Single replacements in a minibinder against the SUEL-type lectin domain of beta-galactosidase 7

The target is the SUEL-type lectin domain of beta-galactosidase 7 from Arabidopsis thaliana.

Target sequence: AHEHNKVELSCHNRPISAVKFASFGNPLGHCGSFAVGTCQGDKDAAKTVAKECVGKLNCTVNVSSDTFGSTLDCGDSPKKLAVELEC

Starting binder sequence: SNSIEKRERDGNYAVYMTRPLGATVEVVIAAFSKAEADREFDEQRPEFEAEVARRAALHAAMQ

Folding the sequences together gives this model.
Amino acid sequence: AHEHNKVELSCHNRPISAVKFASFGNPLGHCGSFAVGTCQGDKDAAKTVAKECVGKLNCTVNVSSDTFGSTLDCGDSPKKLAVELEC
Amino acid sequence: SNSIEKRERDGNYAVYMTRPLGATVEVVIAAFSKAEADREFDEQRPEFEAEVARRAALHAAMQ
Repeated sequence: AHEHNKVELSCHNRPISAVKFASFGNPLGHCGSFAVGTCQGDKDAAKTVAKECVGKLNCTVNVSSDTFGSTLDCGDSPKKLAVELEC
Repeated sequence: SNSIEKRERDGNYAVYMTRPLGATVEVVIAAFSKAEADREFDEQRPEFEAEVARRAALHAAMQ
């Protein structure tokens, strides 16, 4: 599926040092306390984002099931990506 | 400086949260509609501001 959702991730003038959390599906919580919700894509989102972004000043990630895997268990729920980076 | 903001780019909506005091953290939540992004921003903003205040208090206590 072509999802047109792209997001730029950046630590501005510092390299991204790690991905503290990532989930595509219905992640819950708030900054500093994110958790996987009732569903997520079947690919490891944190590893996926880390491969693309760690060591770079910025990166662009497609927010889609092509990138993060199938979210069939999400049903009709709106899907979102939450990413928390360490700079 | 700490900030929380909504951004739109090419029809994509996201909530960005940058650099809580005393730590360098970037949080992005990508939503798929303006209405969803507005709701997400409203849910995230009070918790983000509370975290900024909590870290500021911890930083001050360490002085």

All structures and binding changes described here are computational predictions, not experimental observations.

1. The first variant makes the replacement E36I in the first helix of the starting binder, where Glu36 rests against target Pro78. Computed binding goes up slightly, and this variant becomes the template, the design on which further replacements are made. Ile36 keeps the proline contact, and a hydrocarbon side chain probably suits that nonpolar ring better than a carboxylate does.

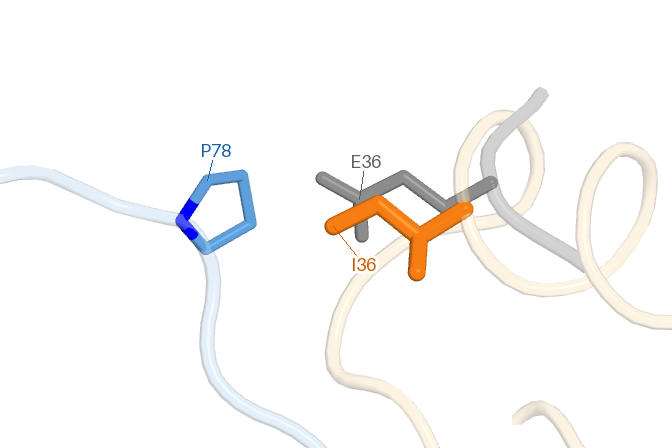
E36I beside target Pro78, with the old side chain in gray, the new one in orange and target residues in blue. The close-ups each come from a single predicted structure, whose polar contacts are dashed; some don't hold up in repeat predictions, and the text doesn't count them.

2. T24P changes a binder loop threonine that hydrogen-bonds to target Arg14 and meets target Cys87 through both packing and a backbone hydrogen bond. The replacement is predicted to be neutral, so the template stays. Proline keeps both links to Cys87 and lies against Arg14, apparently an even trade for the lost hydrogen bond.

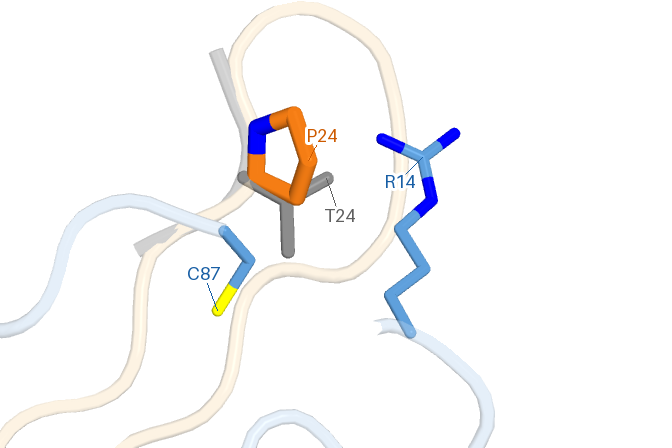
T24P with target Arg14 and Cys87.

3. In the binder's first helix, E47H replaces a glutamate that leans on target His30. The variant scores level with the template and is not kept. His47 adds a hydrogen bond to His30 while binder Gln44 loses its own to that residue, so the changes may cancel.

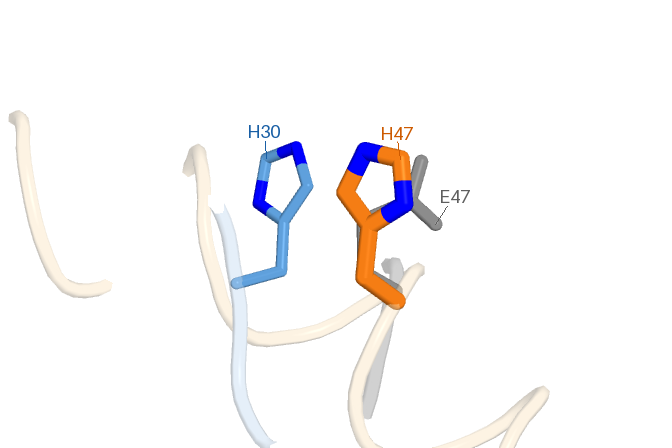
E47H with target His30.

4. Q44Y alters that same helix glutamine, which hydrogen-bonds to target His30 and the backbone of target Gly29. The calculation disfavors it. Tyrosine keeps the Gly29 bond and packs against target His30 and Phe34, but no longer hydrogen-bonds to the histidine. A flexible amide seems to fit here better than a bulky ring.

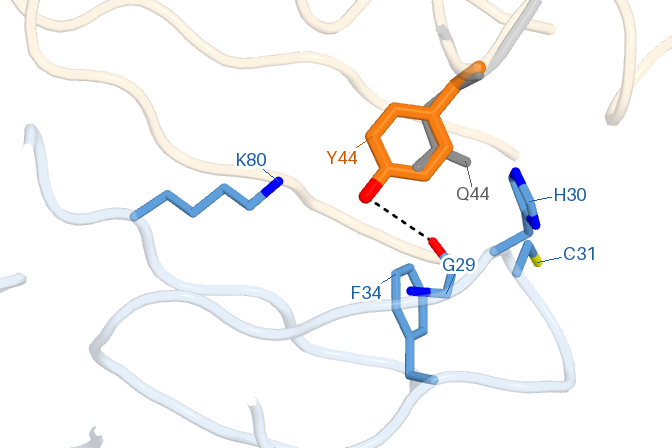
Q44Y among target Gly29, His30, Cys31, Phe34 and Lys80.

5. V25T falls in the binder's third strand, where Val25 contacts target Glu84. It scores slightly above the template and is carried forward. Thr25 only grazes target Lys20, Glu84, Leu85 and Cys87, while neighboring binder Glu26 gains contacts with target Cys11 and Cys87. Threonine may help by keeping a strand-friendly branched shape while being more polar near charged groups.

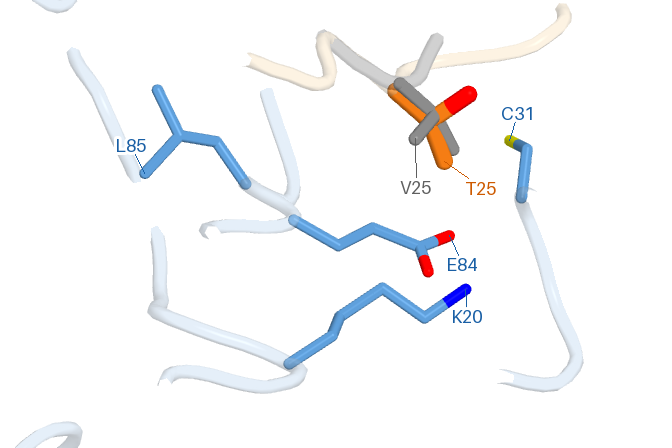
V25T with target Lys20, Cys31, Glu84 and Leu85.

6. R19L replaces an arginine in the binder's second strand that touches target Cys31. Computed binding goes down sharply, and Arg19 stays. The variant cannot be placed reliably on the target, so its contacts offer no explanation.

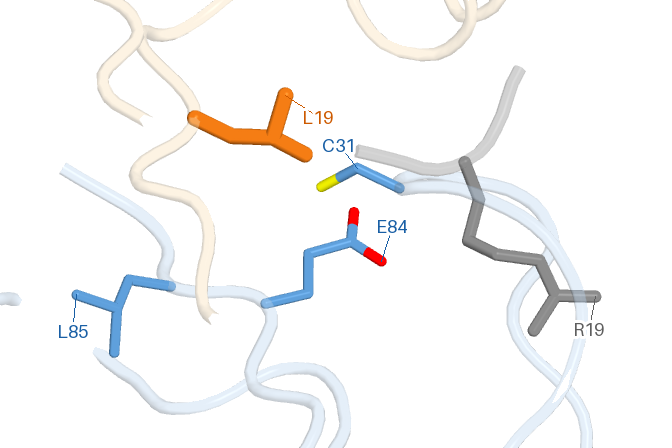
R19L, with the old binder laid onto the new pose, near target Cys31, Glu84 and Leu85.

7. F32R puts a positive charge on a binder loop, where Phe32 nestles among target Asn5, Phe24, Val63 and Lys79. This variant is predicted to bind more weakly. Arginine forms a salt bridge with target Glu3 and still touches Asn5, but that seems a poor exchange for nonpolar packing against Phe24 and Val63.

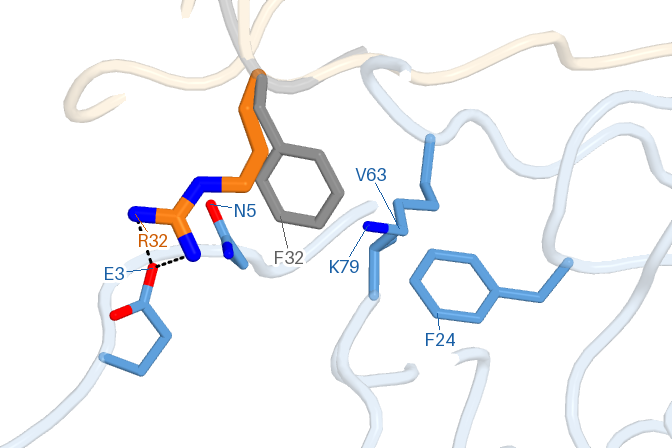
F32R with target Glu3, Asn5, Phe24, Val63 and Lys79.

8. F32D puts a negative charge in place of the same ring, again beside target Asn5, Phe24, Val63 and Lys79. It scores below the template. Aspartate gives up all those contacts and instead hydrogen-bonds to target His2. Since both charges fare poorly, the loss of the hydrophobic ring is the likely common cause.

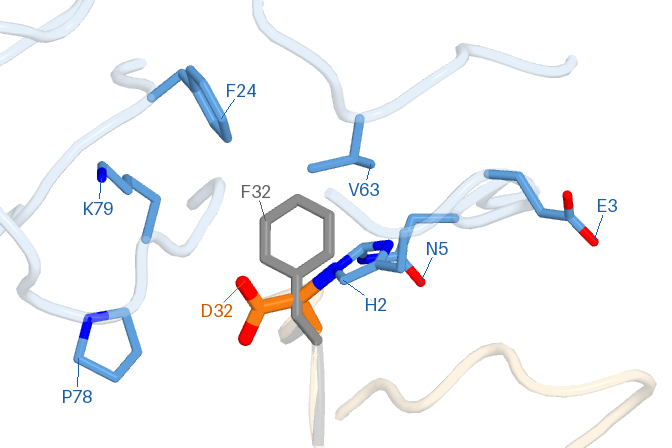
F32D with target His2, Glu3, Asn5, Phe24, Val63, Pro78 and Lys79.

9. V28A shortens a valine in the binder's third strand that touches target Leu9 and pairs with the backbone of target Val83. Computed binding is essentially unchanged, and the template keeps valine. Alanine loses the Leu9 contact but retains the backbone hydrogen bond, which suggests that strand pairing matters more here than the side chain.

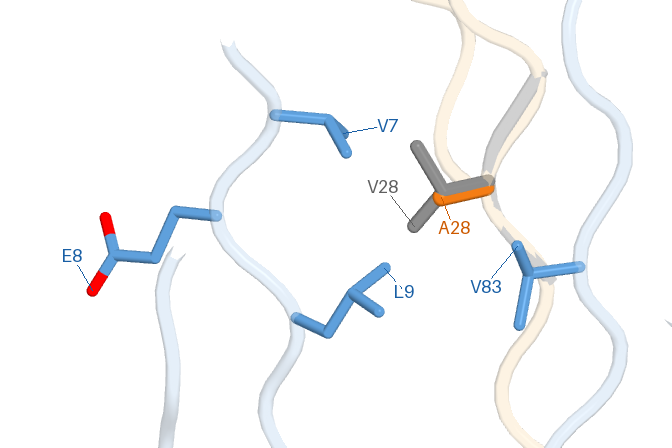
V28A with target Val7, Glu8, Leu9 and Val83.

10. Further along that strand, A30Q lengthens an alanine that contacts target Val7 and pairs with the backbone of target Leu81. The calculation neither favors nor disfavors it, so Ala30 remains. Glutamine keeps those contacts and also reaches target Asn5 and Val63. Binder Phe32, however, loses touch with target Asn5 and Phe24, as though the two side chains compete for one patch.

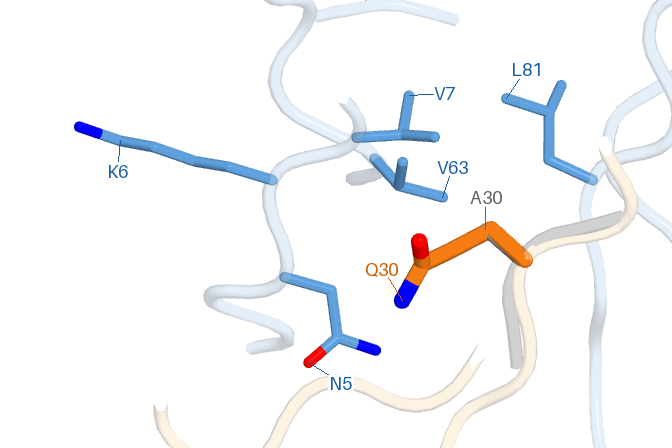
A30Q with target Asn5, Lys6, Val7, Val63 and Leu81.

11. R39Y changes an arginine in the binder's first helix that has no consistent contact with the target. The replacement is predicted to be strongly deleterious. No trustworthy bound arrangement emerges, and interface contacts do not explain the loss. One possibility is that Arg39 supports the binder's own fold.

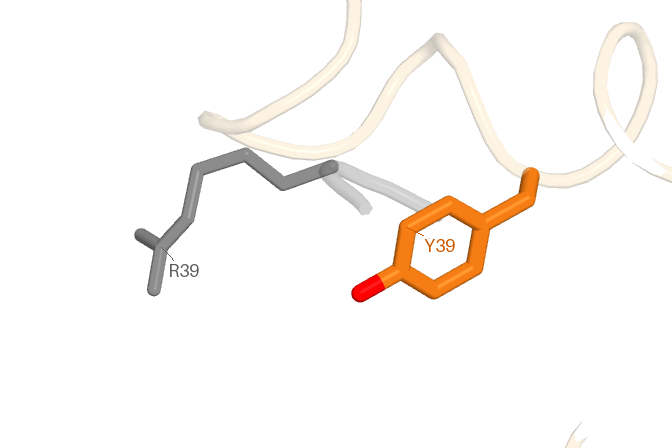
R39Y, with the old binder laid onto the new pose and no target residue near enough to draw.

12. E26A trims a glutamate in the binder's third strand. Glu26 hydrogen-bonds to target His12, lies against target Cys11, Leu85 and Cys87, and pairs with the Leu85 backbone. Computed binding goes down. Of these interactions alanine retains only the backbone bond, so here, unlike at binder position 28, the side chain appears to contribute.

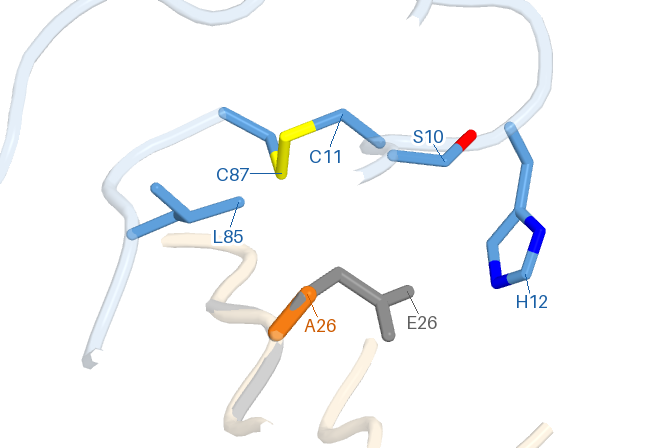
E26A with target Ser10, Cys11, His12, Leu85 and Cys87.

13. N12M sits in the binder's second strand, where Asn12 touches target Asn5 and Lys6 and hydrogen-bonds to the Lys6 backbone. The variant is predicted to bind more tightly and becomes the template. Methionine drops the hydrogen bond and settles against target His4, Asn5 and Val63. Its long nonpolar side chain plausibly extends the hydrophobic cluster that binder Phe32 forms with Val63.

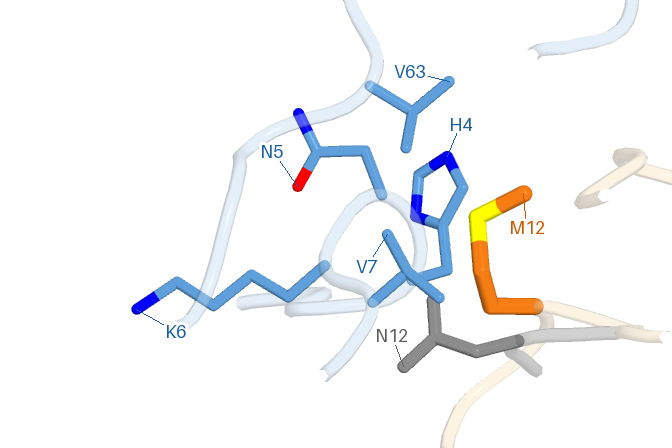
N12M with target His4, Asn5, Lys6, Val7 and Val63.

14. A31T enlarges an alanine in the binder's third strand that only brushes target Lys79 and Lys80. It is predicted to be neutral and is not adopted. Threonine hydrogen-bonds to the Lys79 backbone and packs against Lys80, but binder Phe32 loses its contact with target Phe24, which may offset the gain.

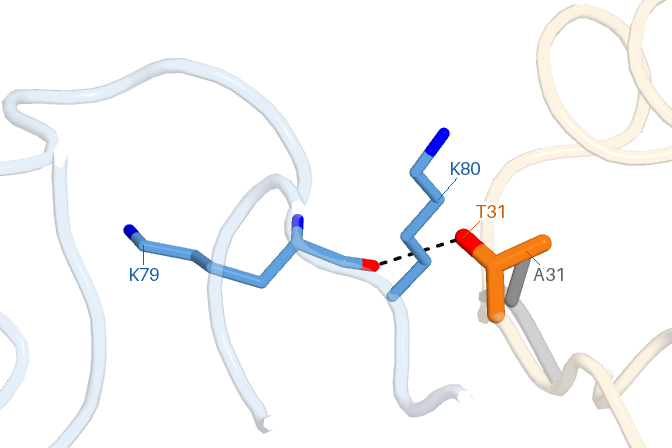
A31T with target Lys79 and Lys80.

15. E47S returns to the binder helix glutamate that rests on target His30. The calculation probably disfavors this variant, and Glu47 is retained. Serine still touches His30, so the contacts give no clear reason. Given that histidine is tolerated here, side-chain size may matter more than charge.

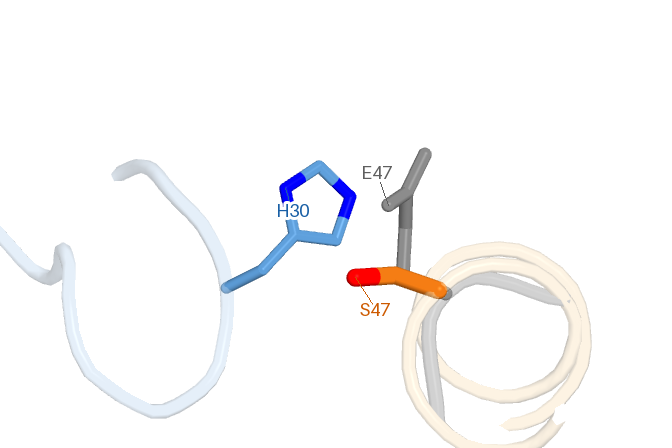
E47S with target His30.

16. T24L replaces the binder loop threonine, which in the current template makes only a backbone hydrogen bond to target Cys87. Computed binding probably goes down, so the template is unchanged. Leucine keeps that bond and adds packing against Cys87, leaving the apparent loss unexplained by its contacts.

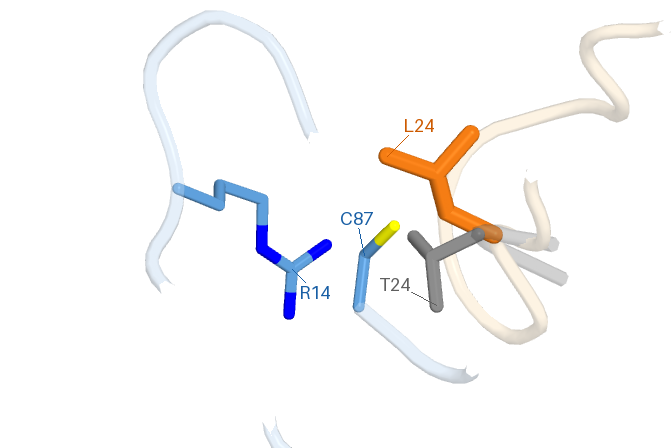
T24L with target Arg14 and Cys87.

17. T24P is now made on a template that has acquired V25T and N12M, with Thr24 held to target Cys87 by its backbone alone. The replacement is predicted to be beneficial and is kept. As in variant 2, proline preserves the backbone bond and packs against target Arg14 and Cys87. This time there is no threonine hydrogen bond to Arg14 to give up, which may explain the different result. Its edge over leucine could come from the Arg14 contact or from a stiffer loop.

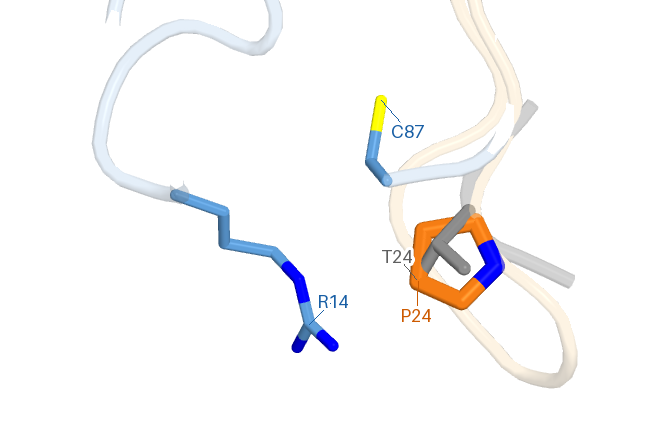
T24P on the later template, with target Arg14 and Cys87.

The best design overall is variant 17, which combines E36I, V25T, N12M and T24P. It scores far above the starting binder, and its interface is predicted with confidence.

Final binder sequence: SNSIEKRERDGMYAVYMTRPLGAPTEVVIAAFSKAIADREFDEQRPEFEAEVARRAALHAAMQ

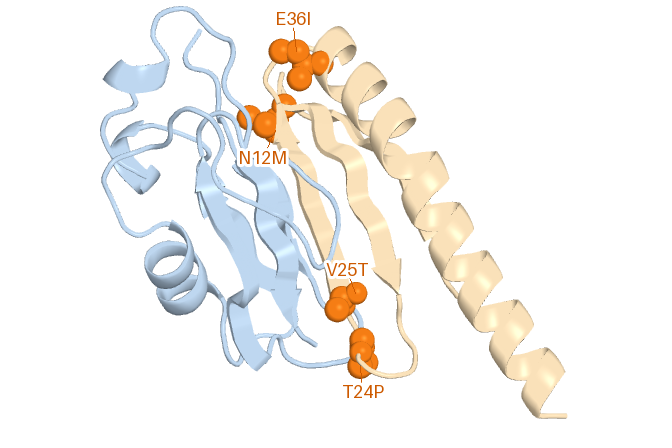
The whole final complex, with the target in pale blue, the binder in pale orange and the side chains that differ from the start as orange spheres.

For this target, the predictions favor a binder whose third strand and preceding loop pair with the target's C-terminal stretch. Backbone hydrogen bonds join binder positions 24, 26, 28 and 30 to target Cys87, Leu85, Val83 and Leu81, respectively. Between them, binder Val27 and Ile29 cover target Phe34, and from the second strand binder Tyr16 bonds to the backbone of target Glu8, although none of these three is varied here.

The favored nonpolar side chains on the binder are Phe32 against target Phe24 and Val63, Met12 against the same valine, and, by a slight margin, Ile36 against target Pro78. Binder Pro24 is favored beside target Arg14 and Cys87, though only on the later template. Polar side chains are preferred at binder Glu26, which bonds to target His12, at binder Gln44, which bonds to the backbone of target Gly29, and slightly at binder Thr25.

The predictions argue against a charge at binder position 32, alanine at 26, tyrosine at 44, and probably serine at 47 or leucine at 24. Larger polar residues at 30 and 31 add contacts without a computed gain, perhaps because they disturb binder Phe32. Binder Arg19 and Arg39 are best retained: they touch the target little if at all, yet R19L and R39Y bring the largest predicted losses.